Substitutions in a nanobody modelled against a DUF4625 protein

The target is a DUF4625 domain-containing protein from Bacteroidota. Its site is a patch of strands, bordered by loops and a little helix, where many acidic side chains mix with a few basic and hydrophobic ones.

Target sequence: MKTLSRNILAAIIIGSTLFLNACKKDNPVPEVNQEEFDGAVFNFIELEGHDDHFHETTDTTKVILKADGSASPSHMHLTEGHTYKLLINIFKNNRIINQEFIDEGDIHQFFFIPSKPDYIKYTYLDRDKNDRPIGFVGNVEVLKADNGAFDFKVVLRHGLNKAHSAAQAWDNANYSQAGGATDMEAEFEIHPSEHDGHDHEDH

Starting nanobody: QVQLVESGGGLVQAGDSLRLSCAASGRTGRFFRMGWFRQAPGKERERVASIDRSGTDTDYADSVKGRFTISRDNAKRTLYLQMNTLKPEDTAVYYCAAMGFFRYAYWGQGTQVTVSS

Backbone model:
Amino acid sequence: MKTLSRNILAAIIIGSTLFLNACKKDNPVPEVNQEEFDGAVFNFIELEGHDDHFHETTDTTKVILKADGSASPSHMHLTEGHTYKLLINIFKNNRIINQEFIDEGDIHQFFFIPSKPDYIKYTYLDRDKNDRPIGFVGNVEVLKADNGAFDFKVVLRHGLNKAHSAAQAWDNANYSQAGGATDMEAEFEIHPSEHDGHDHEDH
Amino acid sequence: QVQLVESGGGLVQAGDSLRLSCAASGRTGRFFRMGWFRQAPGKERERVASIDRSGTDTDYADSVKGRFTISRDNAKRTLYLQMNTLKPEDTAVYYCAAMGFFRYAYWGQGTQVTVSS
């Protein structure tokens, strides 16, 4: 059942914001609220390091996939030569439900289909009980930049044969040859920016 | 304000063909995956077929493989289901559906298909 937010509730939301600013964190908003979040969040956390010796920074770029399938923002920027940890969280009723798919990880896998294949490299960092990749956690390395953008398609497959050759590459547009059905499909633009400022080769 | 409207259902004999259509209107530019589902009396709704935006990624239920073909025309914002060699067990209400962020969020009202022996 979908809950629709109306302007009538804006005053209540404003009141809640005032309580946060007043350092009083009391009761949650009443259950009759109409702002239940169903969607997904893609967090790109910038990593520092090299040669597989990475650590997270505090620089995070977020894309929200809304219940209607639209991305907000519909485009985002990543920097050529940088690597980002991509975390995907799926929400239902404002709760993360990733564990449902992880518990059945042997039949779930994400695929990442860039419209320009040579612009990024994705590496899975999470595995199912059979040591096959899932995709809630991975690294995205930005390999190229130009004046354009590319579409980044994300597909979550359910019920696939993960041993099939079609499931072996993160970017295989023919992933359906491994069987299964799609549970989630998202797309947003990535704008790869040229290296920050005038950072030549300083390390 | 997305609307999905099915058409093409009806009463046919076993072995006949039907073609279902689904017209999508409203703010539909984000439909990446669409599908046909069906529900027979007393049974749960089941997926019949699905197709991605490009038209290259199709899935079919085992019971309809080789007999049914899903297709879409993005310029007309229309989804199709060609149903050949119909059987009495294909009798159901057929629904057009479109995926939001997760599984199918948008549904048509359904069209009845009845296959008599």

Every structure and every call on binding here is computed, not measured. Numbering runs sequentially along each chain, without an antibody scheme. Substitutions are always in the binder and are made on the working design, the best so far.

The first design has tryptophan in place of Phe102, in CDR3. It seems from the prediction to bind less strongly than the start. Phenylalanine lies against the target's Phe101 and Asp183. The larger ring keeps the first of these and reaches target Ile90, Ile97 and Met184, but the pose shifts and binder Arg103 loses its salt bridge to target Asp183. The added hydrophobic contact may not repay that disturbance, and the start remains the working design.

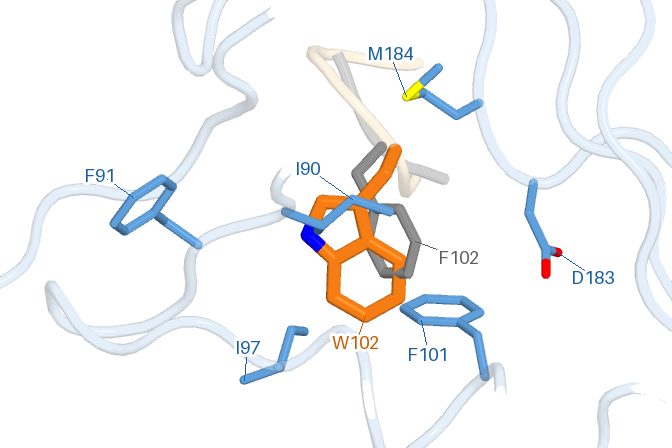
Tryptophan in place of Phe102, with the old side chain gray, the new one orange, and target residues including Ile90, Ile97, Phe101 and Met184 blue. Only one of the repeated predictions is pictured each time, with dashes for its possible hydrogen bonds; the text follows the consensus of the predictions, so the two can differ.

With serine in place of the binder's Phe101, also in CDR3, binding is predicted to be better. Serine gives up contact with target Asp38 but stays against Gly39 and Leu65 and keeps the backbone hydrogen bond to Ala67. The binder resettles, and its Arg53 gains a salt bridge to target Asp151. This position seems to need its backbone more than a ring. The variant becomes the working design.

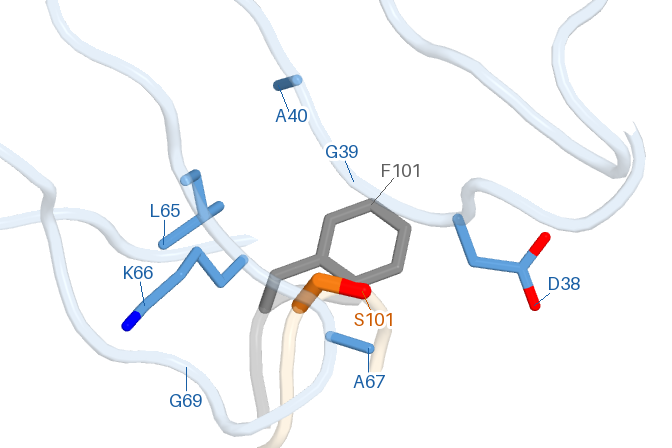
Serine in place of binder Phe101, near target Asp38, Gly39, Leu65 and Ala67.

Putting valine in place of Asp57, asparagine in place of Ser101 and glutamine in place of Phe102 strongly disfavors predicted binding. No reliable pose emerges. In the working design, Asp57 of CDR2 pairs with target Lys153 and hydrogen-bonds to Tyr175, which valine's side chain cannot do. Glutamine also removes an aromatic contact, so the cause cannot be singled out.

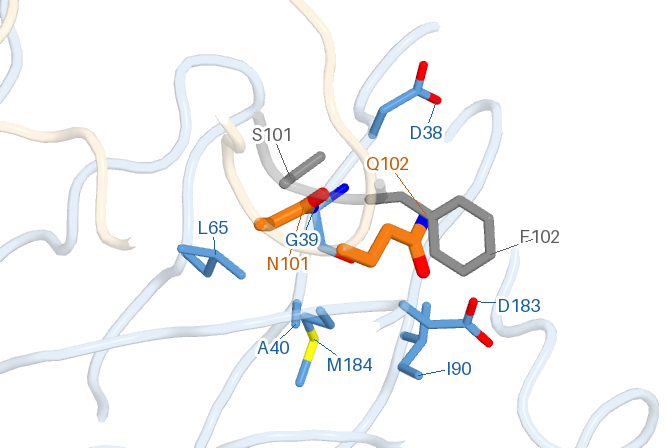
Asparagine in place of Ser101 and glutamine in place of Phe102, laid onto the earlier pose near target Gly39, Leu65 and Asp183.

With histidine in place of Arg33, leucine in place of Ser101 and histidine in place of Arg103, modelled binding deteriorates sharply. In CDR1, His33 makes a hydrogen bond to target Glu185 where arginine made a salt bridge, and His103 lets go of target Asp183. Leucine adds contact with target Lys66, Met184 and Ala186 in a shifted pose. Extra packing apparently cannot offset the loss of positive charge against this acidic strand.

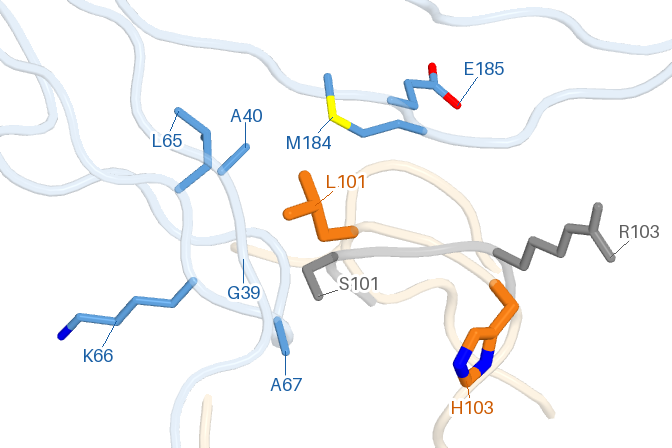
Leucine in place of Ser101 and histidine in place of Arg103, with target Leu65, Ala67, Met184 and Glu185.

Next come valine in place of Arg33, asparagine in place of Arg53 and serine in place of Asp59. According to the prediction, this variant binds far worse than the working design, and its placement is uncertain. Arg33 had paired with target Glu185, and Arg53 with target Asp151 and Glu187, while Asp59 only grazed the surface. Losing those salt bridges is a plausible cause.

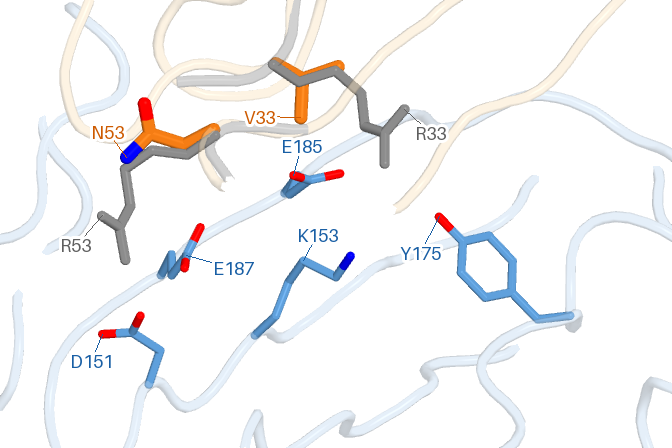
Valine in place of Arg33 and asparagine in place of Arg53, laid onto the earlier pose beside target Asp151, Glu185 and Glu187.

A design with serine in place of Asp57, tryptophan in place of Phe102 and serine in place of Ala105 appears in the model to bind more strongly. Ser57 gives up the salt bridge to target Lys153 but hydrogen-bonds to both Tyr175 and Ser176. In a shifted pose, Trp102 lies against the target's Phe37 to Ala40, Leu65 to Ala67 and Met184, and hydrogen-bonds to that Phe37's backbone. Position 105 makes no lasting contact before or after. Tryptophan sits differently than in the first design, perhaps because its neighbor is now a small serine, though no substitution here can take sole credit. All three enter the working design.

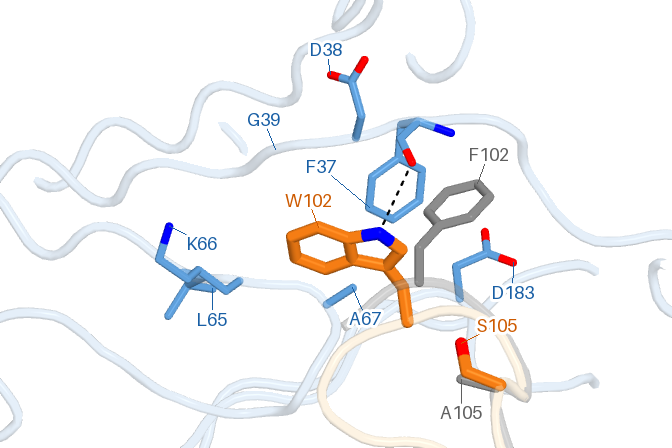
Tryptophan in place of Phe102 and serine in place of Ala105, with the old binder laid onto the new pose near target Phe37, Asp38, Leu65 and Ala67.

Given glycine in place of Arg33, leucine in place of Asp59 and glutamine in place of Tyr104, the binder is expected to bind much worse. It has no dependable pose. In the working design, Arg33 bonds to target Tyr175, Thr182 and Glu185, Asp59 to target Arg157 and Ser176, and Tyr104 rests on target Gln34. Any of these losses could matter.

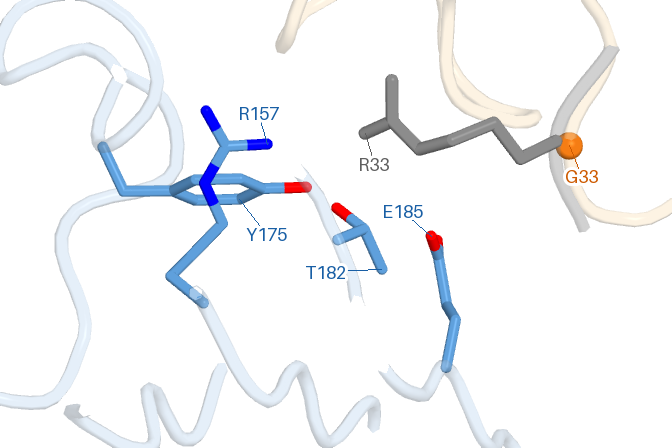
Glycine in place of Arg33, laid onto the earlier pose among target Arg157, Tyr175, Thr182 and Glu185.

Applied together, serine in place of Thr58, glutamine in place of Arg103 and valine in place of Tyr104 heavily disfavor computed binding. Positions 58 and 103 only brush the target before and after. Valine loses the packing and backbone hydrogen bond that tyrosine had with target Gln34, and the pose moves, drawing binder Arg30 and Phe32 off target Gly69. The changes in CDR3 may unseat the wider interface.

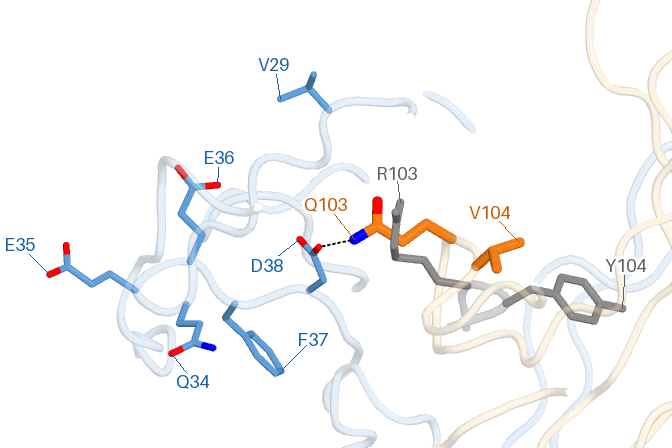
Glutamine in place of Arg103 and valine in place of Tyr104, near target Gln34, Glu35, Phe37 and Asp38.

With asparagine in place of Asp52, in CDR2, predicted binding falls steeply. The model cannot place the binder with confidence. Aspartate forms a salt bridge to target Lys153 while sitting near the like charge of Glu185. Asparagine keeps the shape but drops the charge, so the attraction seems to count for more than the repulsion.

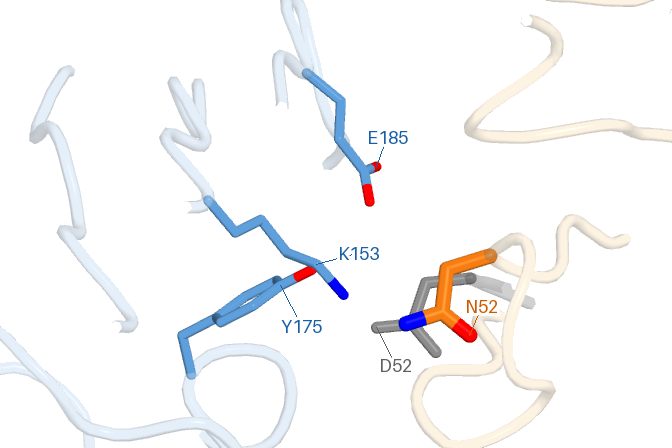
Asparagine in place of Asp52, with target Lys153, Tyr175 and Glu185.

The next design has proline in place of Thr58, proline in place of Gly100 and phenylalanine in place of Ser101. It is predicted to bind far worse than the working design. Position 58 stays marginal, Pro100 presses on target Ala67 and Asp68, and the ring spreads over target Gly39, Leu65 and Met184, but the backbone bond from position 101 to Ala67 is gone. The pose shifts and binder Trp102 meets target Ile97, as it did in the first design. A stiffer, bulkier loop may seat poorly here.

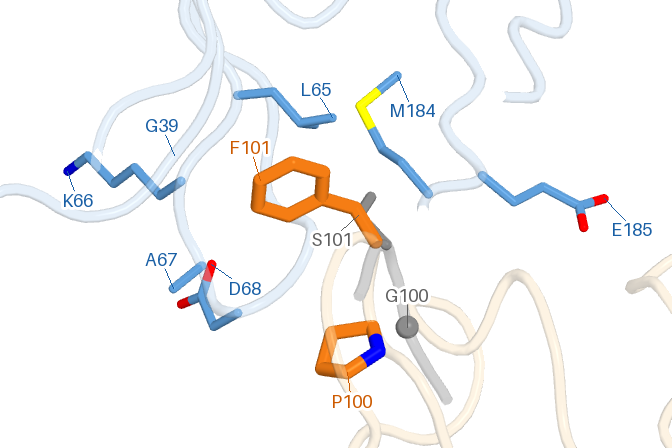
Proline in place of Gly100 and phenylalanine in place of Ser101, against target Leu65, Ala67, Asp68 and Met184.

The variant with glutamate in place of Asp59 seems, by computation, to bind much less strongly. The salt bridge to target Arg157 survives, but the hydrogen bonds to target Ser176 from both this position and binder Ser57 disappear. Binder Trp102 also loses touch with target Ala40. Charge alone is apparently insufficient, and the shorter acid may fit the spacing better.

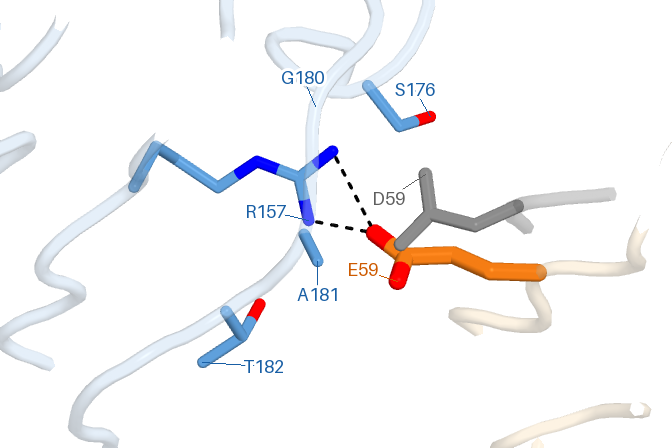
Glutamate in place of Asp59, near target Arg157, Ser176 and Thr182.

If the binder has threonine in place of Arg103, it is expected to bind far worse. Arginine only skims target Gln34, Glu35 and Phe37, and threonine only skims Asp183, so direct contacts explain little. The pose shifts, and the binder's framework Phe37 and Arg45 leave target Val32. Arginine may help through general attraction to this acidic region or by shaping CDR3.

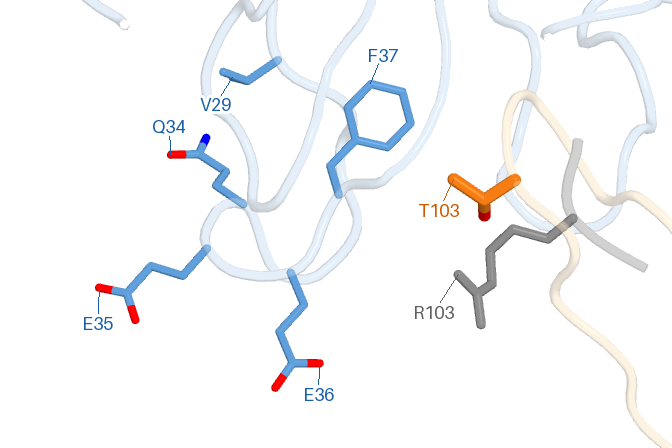
Threonine in place of Arg103, near target Gln34, Glu35 and Phe37.

Putting glycine in place of Tyr104 strongly disfavors modelled binding. No trustworthy pose remains. Tyrosine lies against target Gln34 and shares a backbone hydrogen bond with it. Glycine removes the ring and makes the backbone more flexible, and either change could loosen this end of CDR3.

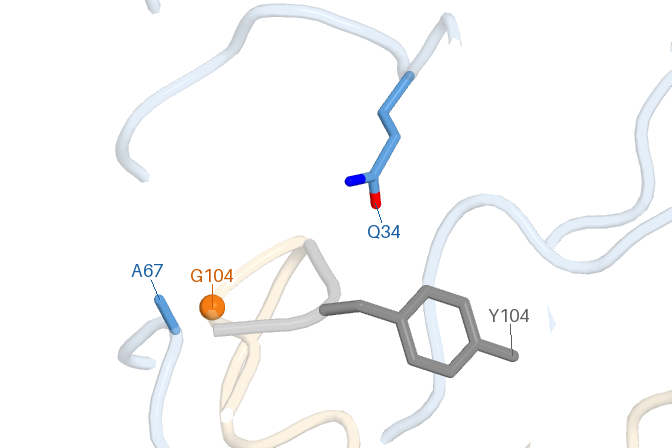
Glycine in place of Tyr104, laid onto the earlier pose beside target Gln34 and Ala67.

With asparagine in place of Arg33, asparagine in place of Thr58 and tyrosine in place of Met99, computed binding deteriorates greatly. The pose is unresolved. Thr58 and Met99 had only slight contact, so the missing salt bridge from Arg33 to target Glu185 is the obvious suspect, though tyrosine could also crowd target Thr182 and Glu185.

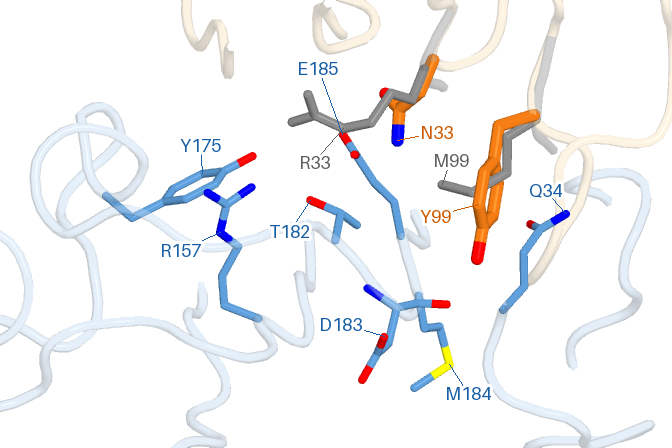
Asparagine in place of Arg33 and tyrosine in place of Met99, laid onto the earlier pose near target Tyr175, Thr182 and Glu185.

According to the prediction, the design with glutamine in place of Arg53 binds far worse than the working design. Arginine reaches from CDR2 to pair with target Glu187, whereas the shorter, neutral glutamine holds no lasting contact. Binder Arg30 also leaves target Ser70, and Asp59 loses its bond to target Ser176, suggesting that this salt bridge steadies other parts of the interface.

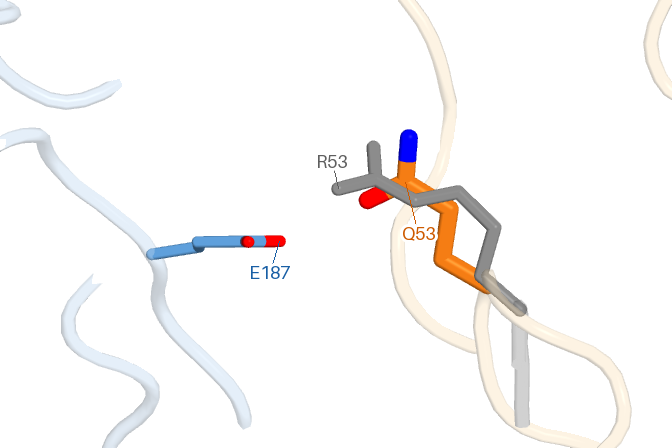
Glutamine in place of Arg53, with target Glu187.

A variant with glutamine in place of Arg33, methionine in place of Ser101 and phenylalanine in place of Tyr106 seems in the model to bind much less strongly. Its position on the target is unclear. Glutamine cannot replace the salt bridge to target Glu185, and methionine adds bulk where Ser101 bonds to the backbone of target Ala67 and Glu185. Tyr106 had only grazed target Asp68. The effects cannot be separated.

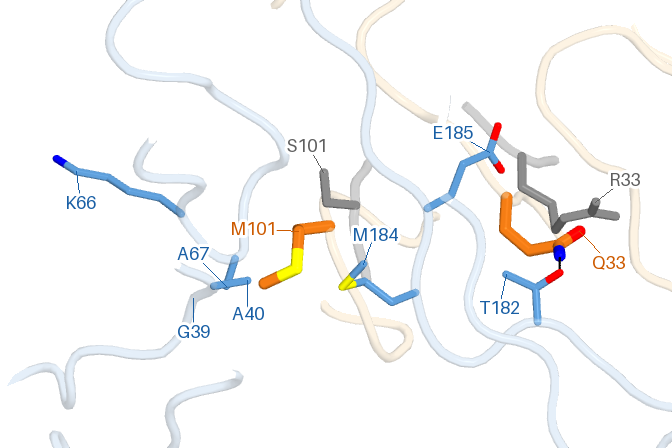
Glutamine in place of Arg33 and methionine in place of Ser101, laid onto the earlier pose near target Ala67, Thr182 and Glu185.

With histidine in place of Arg30, leucine in place of Ser57 and asparagine in place of Tyr104, binding is expected to be much worse. No convincing pose is found. Arg30 of CDR1 had lain along target Asp68, Gly69 and Ser70. Leucine has no hydroxyl for target Tyr175 and Ser176, and asparagine has no ring for target Gln34, so each change may contribute.

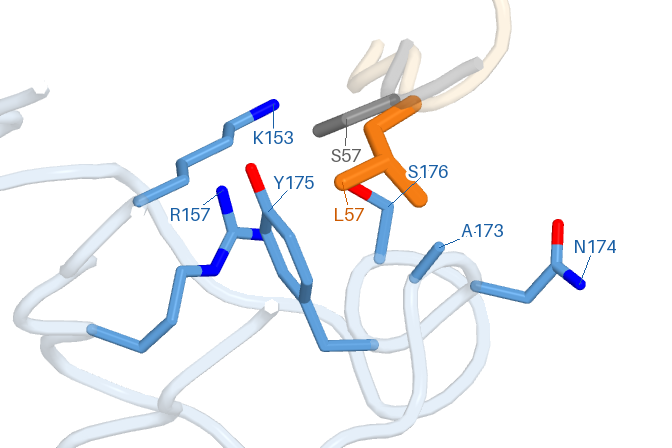
Leucine in place of Ser57, laid onto the earlier pose near target Lys153, Tyr175 and Ser176.

Applied to the working design, tyrosine in place of Arg30, glycine in place of Arg103 and leucine in place of Tyr104 greatly disfavor predicted binding. The binder's placement is again uncertain. Two positive charges vanish from beside target Asp68 and Glu35, along with the ring on target Gln34. The result agrees with the single substitutions at 103 and 104, leaving the role of Arg30 open.

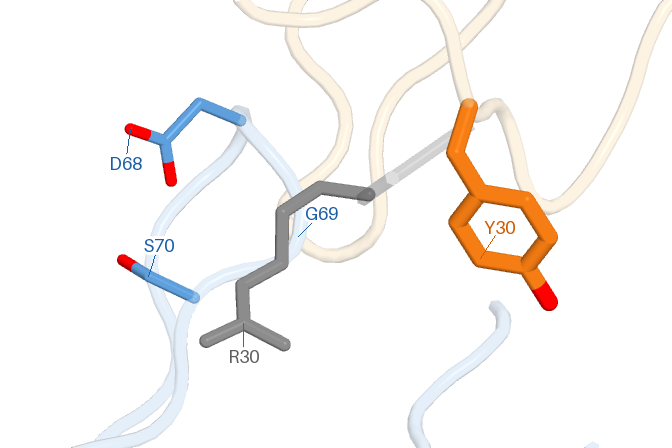
Tyrosine in place of Arg30, laid onto the earlier pose beside target Asp68, Gly69 and Ser70.

The best design overall carries serine in place of Asp57, serine in place of Phe101, tryptophan in place of Phe102 and serine in place of Ala105. It is predicted to bind far better than the start, with a confidently modelled interface.

Final nanobody: QVQLVESGGGLVQAGDSLRLSCAASGRTGRFFRMGWFRQAPGKERERVASIDRSGTSTDYADSVKGRFTISRDNAKRTLYLQMNTLKPEDTAVYYCAAMGSWRYSYWGQGTQVTVSS

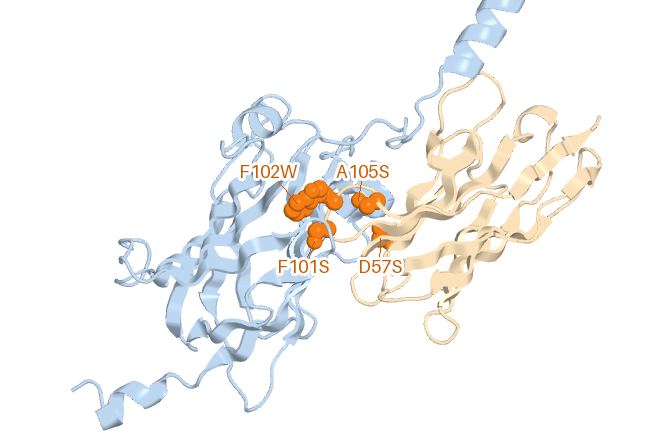
The whole final complex, with the target pale blue, the binder pale orange and the side chains that differ from the start as orange spheres.

The predictions favor a binder that matches this target's charges closely: Asp52 for target Lys153, Arg53 for target Glu187, and Asp59, rather than a longer acid, for target Arg157 and Ser176. Arg33, facing target Glu185, also looks important, although it is only ever changed alongside other residues. Serine at binder position 57 suits target Tyr175 and Ser176.

In CDR3, they favor a small serine at 101, bonded to the backbone of target Ala67 and Glu185, next to a tryptophan at 102 that packs among target Phe37, Leu65 and Met184. Tyr104 should stay on target Gln34, and Arg103 is worth keeping despite its faint contacts. They argue against neutralizing the paired charges, stripping the ring from 104, or placing a bulky residue at 101 beside the tryptophan, even where that bulk adds contact.